Minibinder mutations against a Pseudokineococcus DUF3515 family protein

Target, the DUF3515 family protein or possibly one domain of it: MTGTAPRRRALVAATALLLLPGCGGSPVAAPAAPEAADPGCASVLVLVREVDELAGLPRVASTGQSTAAWASPDRSEQVVLRCGVDLPGPTTDACLSVDGVDWVASDAEASPPWTTYGRAPATQVAVTGDLTAADVLPGLGGAVEALEARRSCS

Starting binder, 90 residues: NKKVLKKLPSFFKEVVKDLRENGFSESEARNIVQENVVDLYDDVLEILSSDDPKKKKEEYKEKYKKKYGKDPKLAEILIEALEKLLKLLQ

The target site centred on a largely nonpolar helical face comprising Pro39, Ala42, Ser43, Leu45, Val46, Leu47 and Arg49. Around it lay loop residues 35 to 38, Gln65 and Ser66, and a patch of Gly142, Glu145, Ala146 and Leu147. All structures and binding effects here were computed, not measured.

The starting binder covered this face with its first two helices, flanked by salt bridges from its Lys2 to target Glu145 and from its Asp42 to target Arg49.

Round 1 tested Q34F and V37A in helix 2, and the prediction was far better than for the start. Binder Gln34 had touched target Ala37, Ala42 and Gln65 and hydrogen-bonded to Ser66 and the Asp38 backbone; phenylalanine simply rested against Gln65 and Ser66. The smaller binder Ala37 drew back from target Ala42 and Val46, while binder Val38 reached Val46. Better seating of the helix may have outweighed the lost hydrogen bonds, though neither mutation was isolated. This became the current lead.

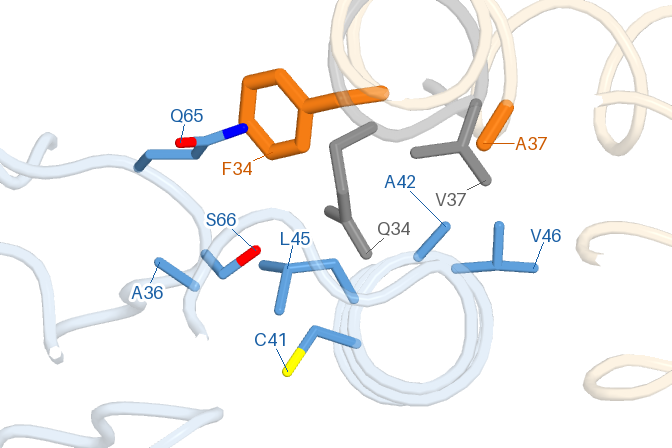
Q34F and V37A, with old side chains gray, new ones orange, and target residues including Ala42, Val46, Gln65 and Ser66 blue. These views use one predicted model apiece and draw its polar contacts as dashes; the description keeps to bonds found in a majority of the models.

In round 2, the computed result for R30W and Y41M was much weaker binding. In helix 2, binder Arg30 had lain against target Ala37 and Pro39, and binder Tyr41 against target Val46. The variant could not be placed reliably, leaving open whether the added bulk or the lost aromatic ring mattered more.

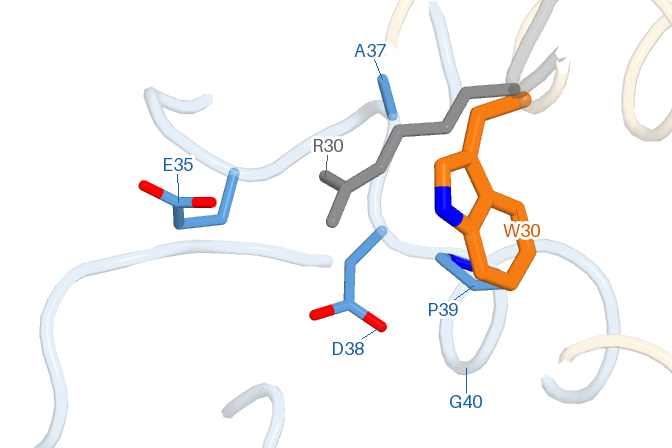
R30W laid onto the earlier design's pose, near target Ala37, Asp38 and Pro39.

Adding F12S and R30W in round 3 was predicted to make binding much weaker. Binder Phe12, in helix 1, had covered target Ala42, Ser43 and Val46, a surface that a small polar serine would probably leave exposed. No dependable complex emerged, and R30W remained a suspect too.

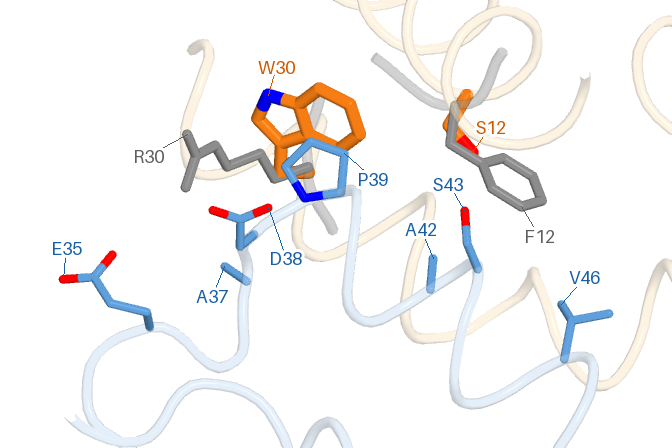
F12S and R30W beside target Ala37, Pro39, Ala42 and Val46.

Round 4 set L5F and L8F against the current lead, and the prediction was worse. Both helix 1 leucines had touched target Leu47, as did both phenylalanines. Binder Phe8 also reached target Val46 but lacked the leucine's backbone hydrogen bond to target Ser43. The rigid rings may have fitted less comfortably.

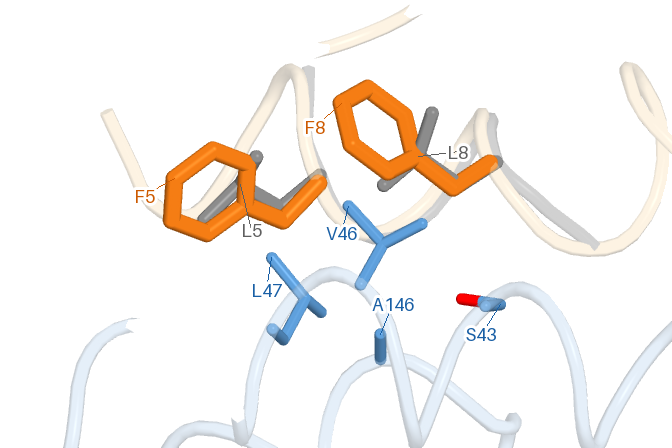
L5F and L8F beside target Ser43, Val46 and Leu47.

For V16L and Y60W in round 5, computed binding was much weaker. Binder position 16 still met target Pro39, and position 60, in helix 3, had no lasting target contact either way. However, binder Arg30 lost target Pro39, and binder Asn31 lost its hydrogen bond to target Gln65. The longer leucine may have displaced helix 2, or the tryptophan may have disturbed the fold.

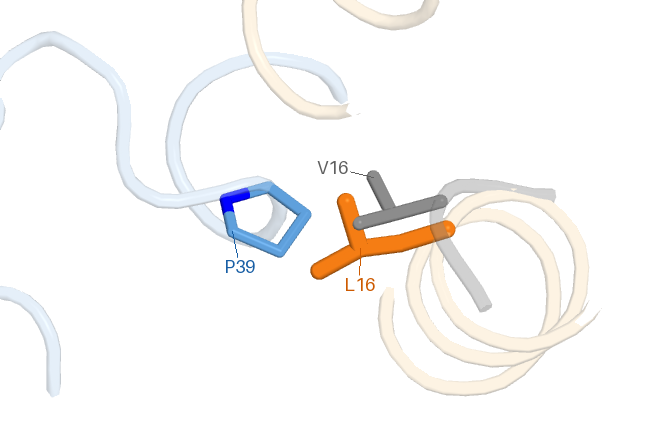
V16L beside target Pro39.

Introducing Y41I and E46K in round 6 was expected to weaken binding greatly. The variant had no trustworthy placement. Isoleucine may have been too short to replace binder Tyr41 on target Val46. Binder Glu46 had made no steady contact, but reversing its charge could have acted at a distance.

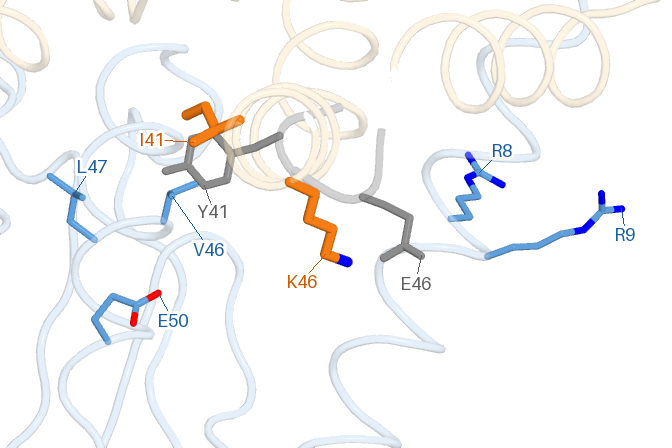
Y41I and E46K with target Val46, Leu47 and Glu50.

Round 7 compared K2R and A37E with the current lead, and the prediction was far worse. Binder Lys2 had only grazed target Glu145, as binder Ala37 had target Ala42 and Val46. The new arrangement was uncertain, but a carboxylate facing those nonpolar residues would plausibly shed water without finding a partner.

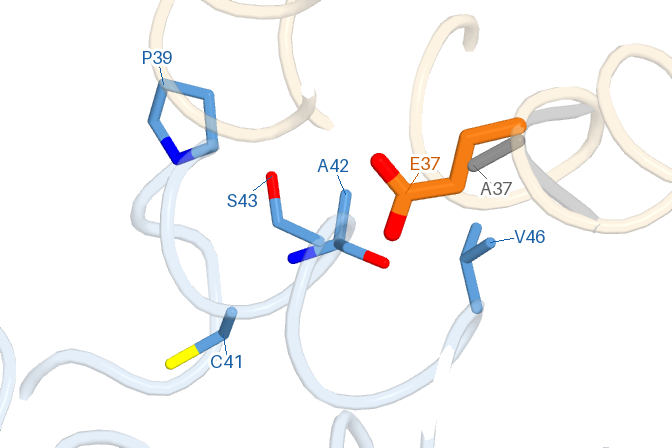
A37E laid onto the earlier design's pose, near target Ala42 and Val46.

In round 8, calculations for L8K and F12M gave much weaker binding. The mutations put a charge where binder Leu8 had met target Leu47, and a flexible chain where binder Phe12 had covered the central helix. Either could have loosened the nonpolar packing, but no reliable structure distinguished them.

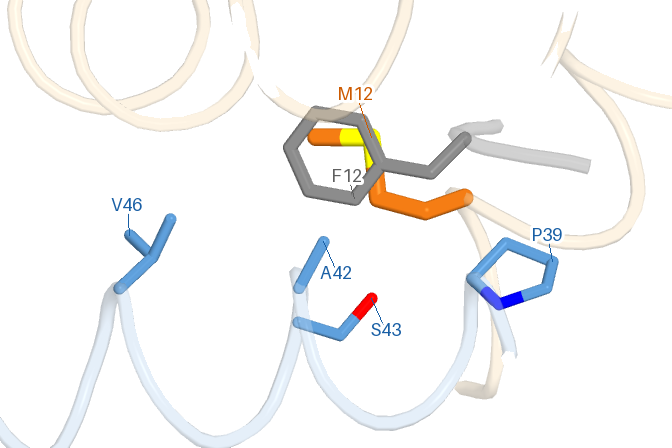
F12M beside target Ala42, Ser43 and Val46.

Adding K13M and L45W in round 9 was predicted to make binding weaker. Binder Met13 touched target Pro39 as lysine had, and binder position 45 had no consistent contact before or after. The hydrogen bond from binder Asn31 to target Gln65 disappeared, as did the contact of binder Val38 with target Val46, suggesting a shift in helix 2.

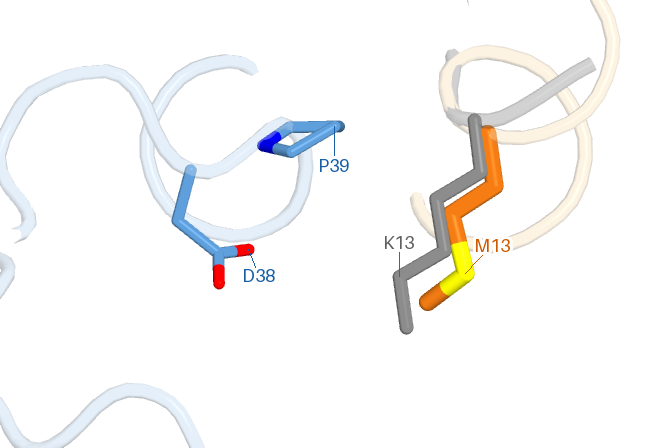
K13M beside target Asp38 and Pro39.

Round 10 tested L5E and D42E against the current lead, still the round 1 design, and the prediction was better. Binder Glu5 kept the contact with target Leu47, despite lying near the like charge of target Glu50. Binder Glu42 packed against target Arg49 and formed a salt bridge, just as aspartate had. Its extra reach may have eased that pairing, but the contacts did not explain the gain. Both mutations were kept.

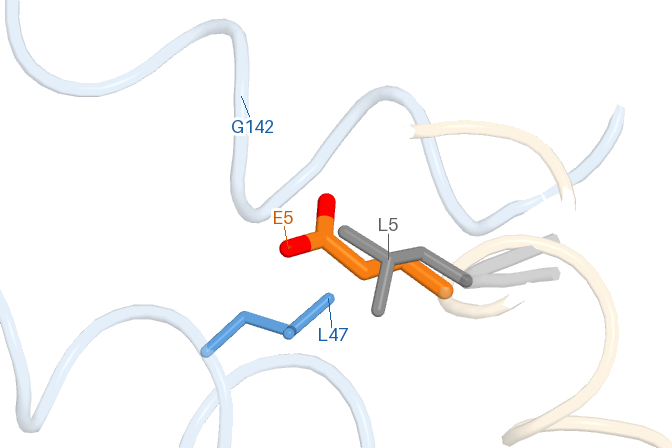
L5E beside target Leu47 and Gly142.

For K6R and F34V in round 11, computed binding was tighter. Binder position 6 stayed marginal, brushing target Glu145 and Ala146 before and only Ala146 after. Binder Val34 met target Ala37 and Gln65 in place of Gln65 and Ser66. Binder Ala37 also settled onto target Ala42, and binder Val38 onto target Leu45, so the compact valine may have let helix 2 sit closer. Both mutations joined the current lead.

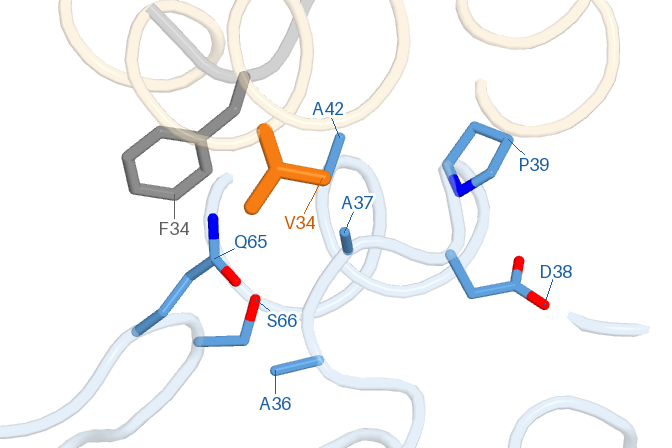
F34V beside target Ala37, Ala42, Gln65 and Ser66.

Introducing P9S and F12W in round 12 was expected to weaken binding. Binder Pro9 had nestled against target Ser43, Ala146 and Leu147, whereas serine offered only a backbone hydrogen bond to Ser43. Binder Trp12 kept target Ala42 and Ser43 but lost Val46. Binder Glu5 gained target Ala146 while approaching the negative Glu145. Lost packing and charge repulsion could both have contributed.

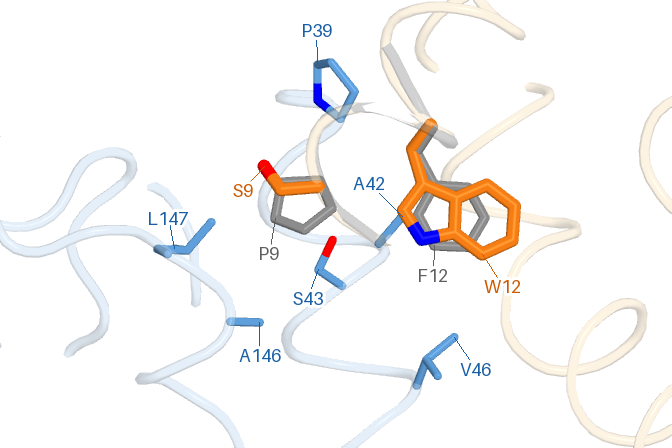
P9S and F12W beside target Ser43, Val46, Ala146 and Leu147.

Round 13 set E5I and V33Y against the current lead, and the prediction was far worse. Binder Ile5 added target Ala146 to its Leu47 contact, and binder Tyr33 pressed on target Pro39 and Ala42 where valine had just skimmed Ala42. Meanwhile, binder Pro9 lost target Ala146 and binder Ala37 lost target Ala42. The new contacts apparently displaced more useful ones.

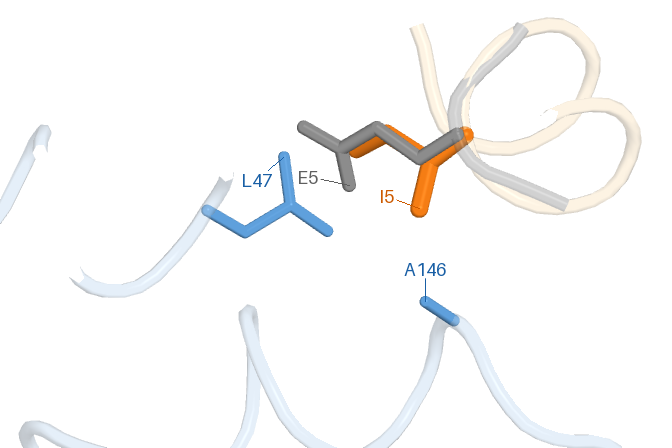
E5I near target Leu47 and Ala146, with the old binder laid onto the new pose.

In round 14, the computed result for R6L and V38W was much weaker binding. Binder Arg6 had scarcely reached target Ala146, whereas binder Val38 had sat against target Leu45 and Val46. Crowding by tryptophan seemed the likelier cause, though there was no convincing complex to confirm it.

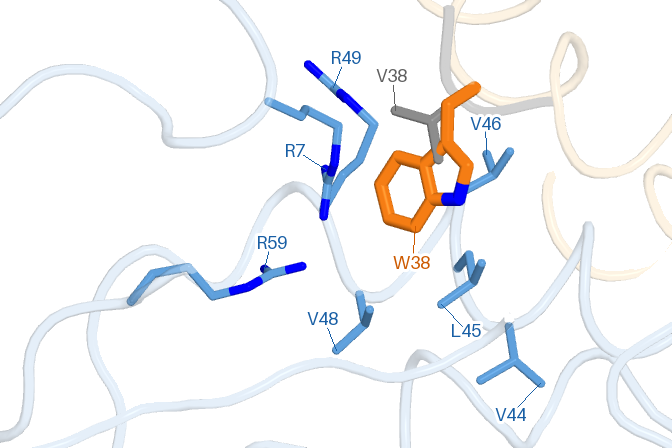
V38W laid onto the earlier design's pose, near target Leu45, Val46 and Arg49.

Adding R30G and K67S in round 15 was predicted to leave binding about the same. Binder Gly30 gave up arginine's packing against target Ala37 and Pro39, keeping only a faint touch on Ala37, and binder Val38 lost target Val46. Binder position 67, in helix 3, still had no regular contact. The Arg30 side chain thus appeared dispensable, but neither mutation was kept.

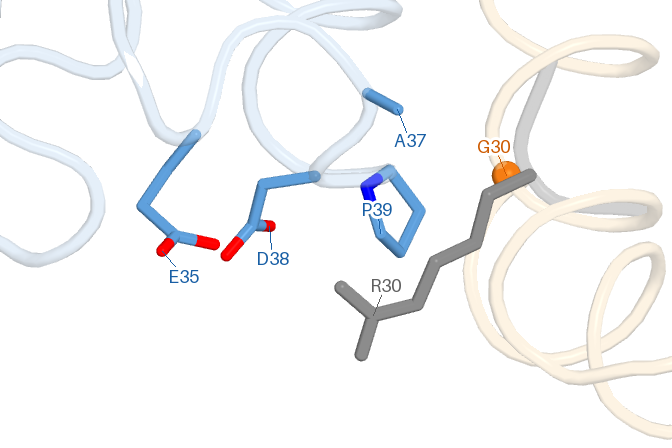
R30G beside target Ala37 and Pro39.

For K2R and L45I in round 16, computed binding was essentially unaltered. Binder Arg2 preserved lysine's salt bridge to target Glu145, and binder position 45 still only skimmed target Arg49. This tolerance of K2R pointed to A37E as the likelier problem in round 7. The current lead stood.

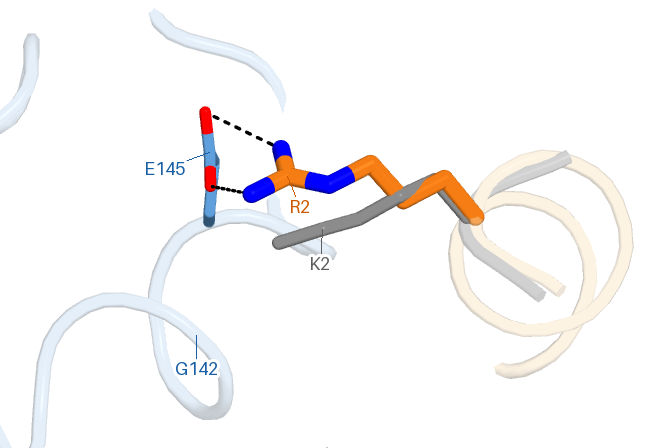
K2R beside target Gly142 and Glu145.

Round 17 compared K2Y and L8Y with the current lead, and the prediction was far worse. Tyrosine removed the charge that had paired binder Lys2 with target Glu145, and added bulk where binder Leu8 had met target Leu47. Without a dependable structure, both remained possible causes.

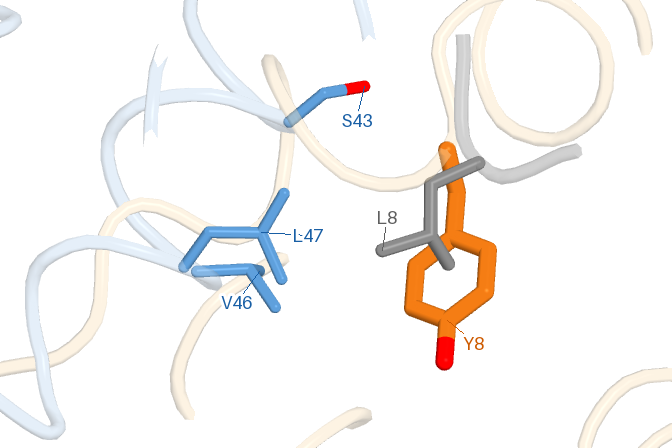
L8Y laid onto the earlier design's pose, near target Ser43, Val46 and Leu47.

The best design came from round 11 and differed from the start by L5E, K6R, Q34V, V37A and D42E. It was predicted to bind far better, with a confidently modelled interface.

Final binder: NKKVERKLPSFFKEVVKDLRENGFSESEARNIVVENAVDLYEDVLEILSSDDPKKKKEEYKEKYKKKYGKDPKLAEILIEALEKLLKLLQ

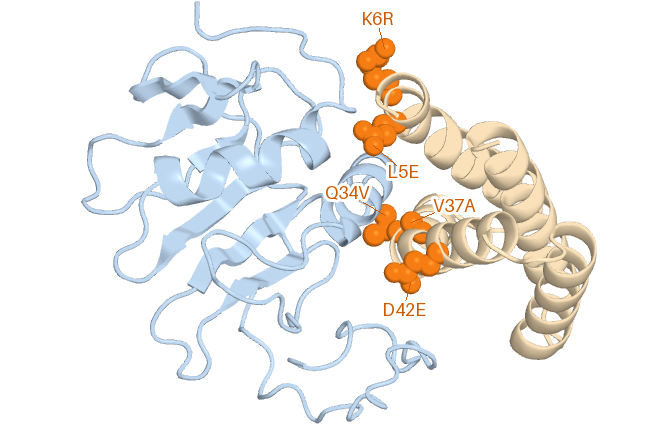
The final complex, with the target pale blue, the binder pale orange and side chains that differ from the start as orange spheres.

Overall, the predictions favored a close nonpolar fit along the target helix, although paired mutations left individual preferences tentative. On binder helix 1, that meant Leu8 against target Leu47, Pro9 against target Ser43, Ala146 and Leu147, Phe12 across target Ala42, Ser43 and Val46, and Lys13 and Val16 at target Pro39. On helix 2, they favored compact Val34, Ala37 and Val38, followed by aromatic Tyr41 over target Val46 and Arg49.

At the rim, they favored a positive binder residue 2 for target Glu145, an acidic residue 42 for target Arg49, and hydrogen bonds from binder Asn31 and Glu35 to target Gln65. Binder position 5 accepted glutamate, and position 30 accepted glycine. The predictions argued against replacing binder Leu8, Pro9, Phe12 or Tyr41, placing a negative charge at 37, or adding bulk at 16, 30, 33 or 38.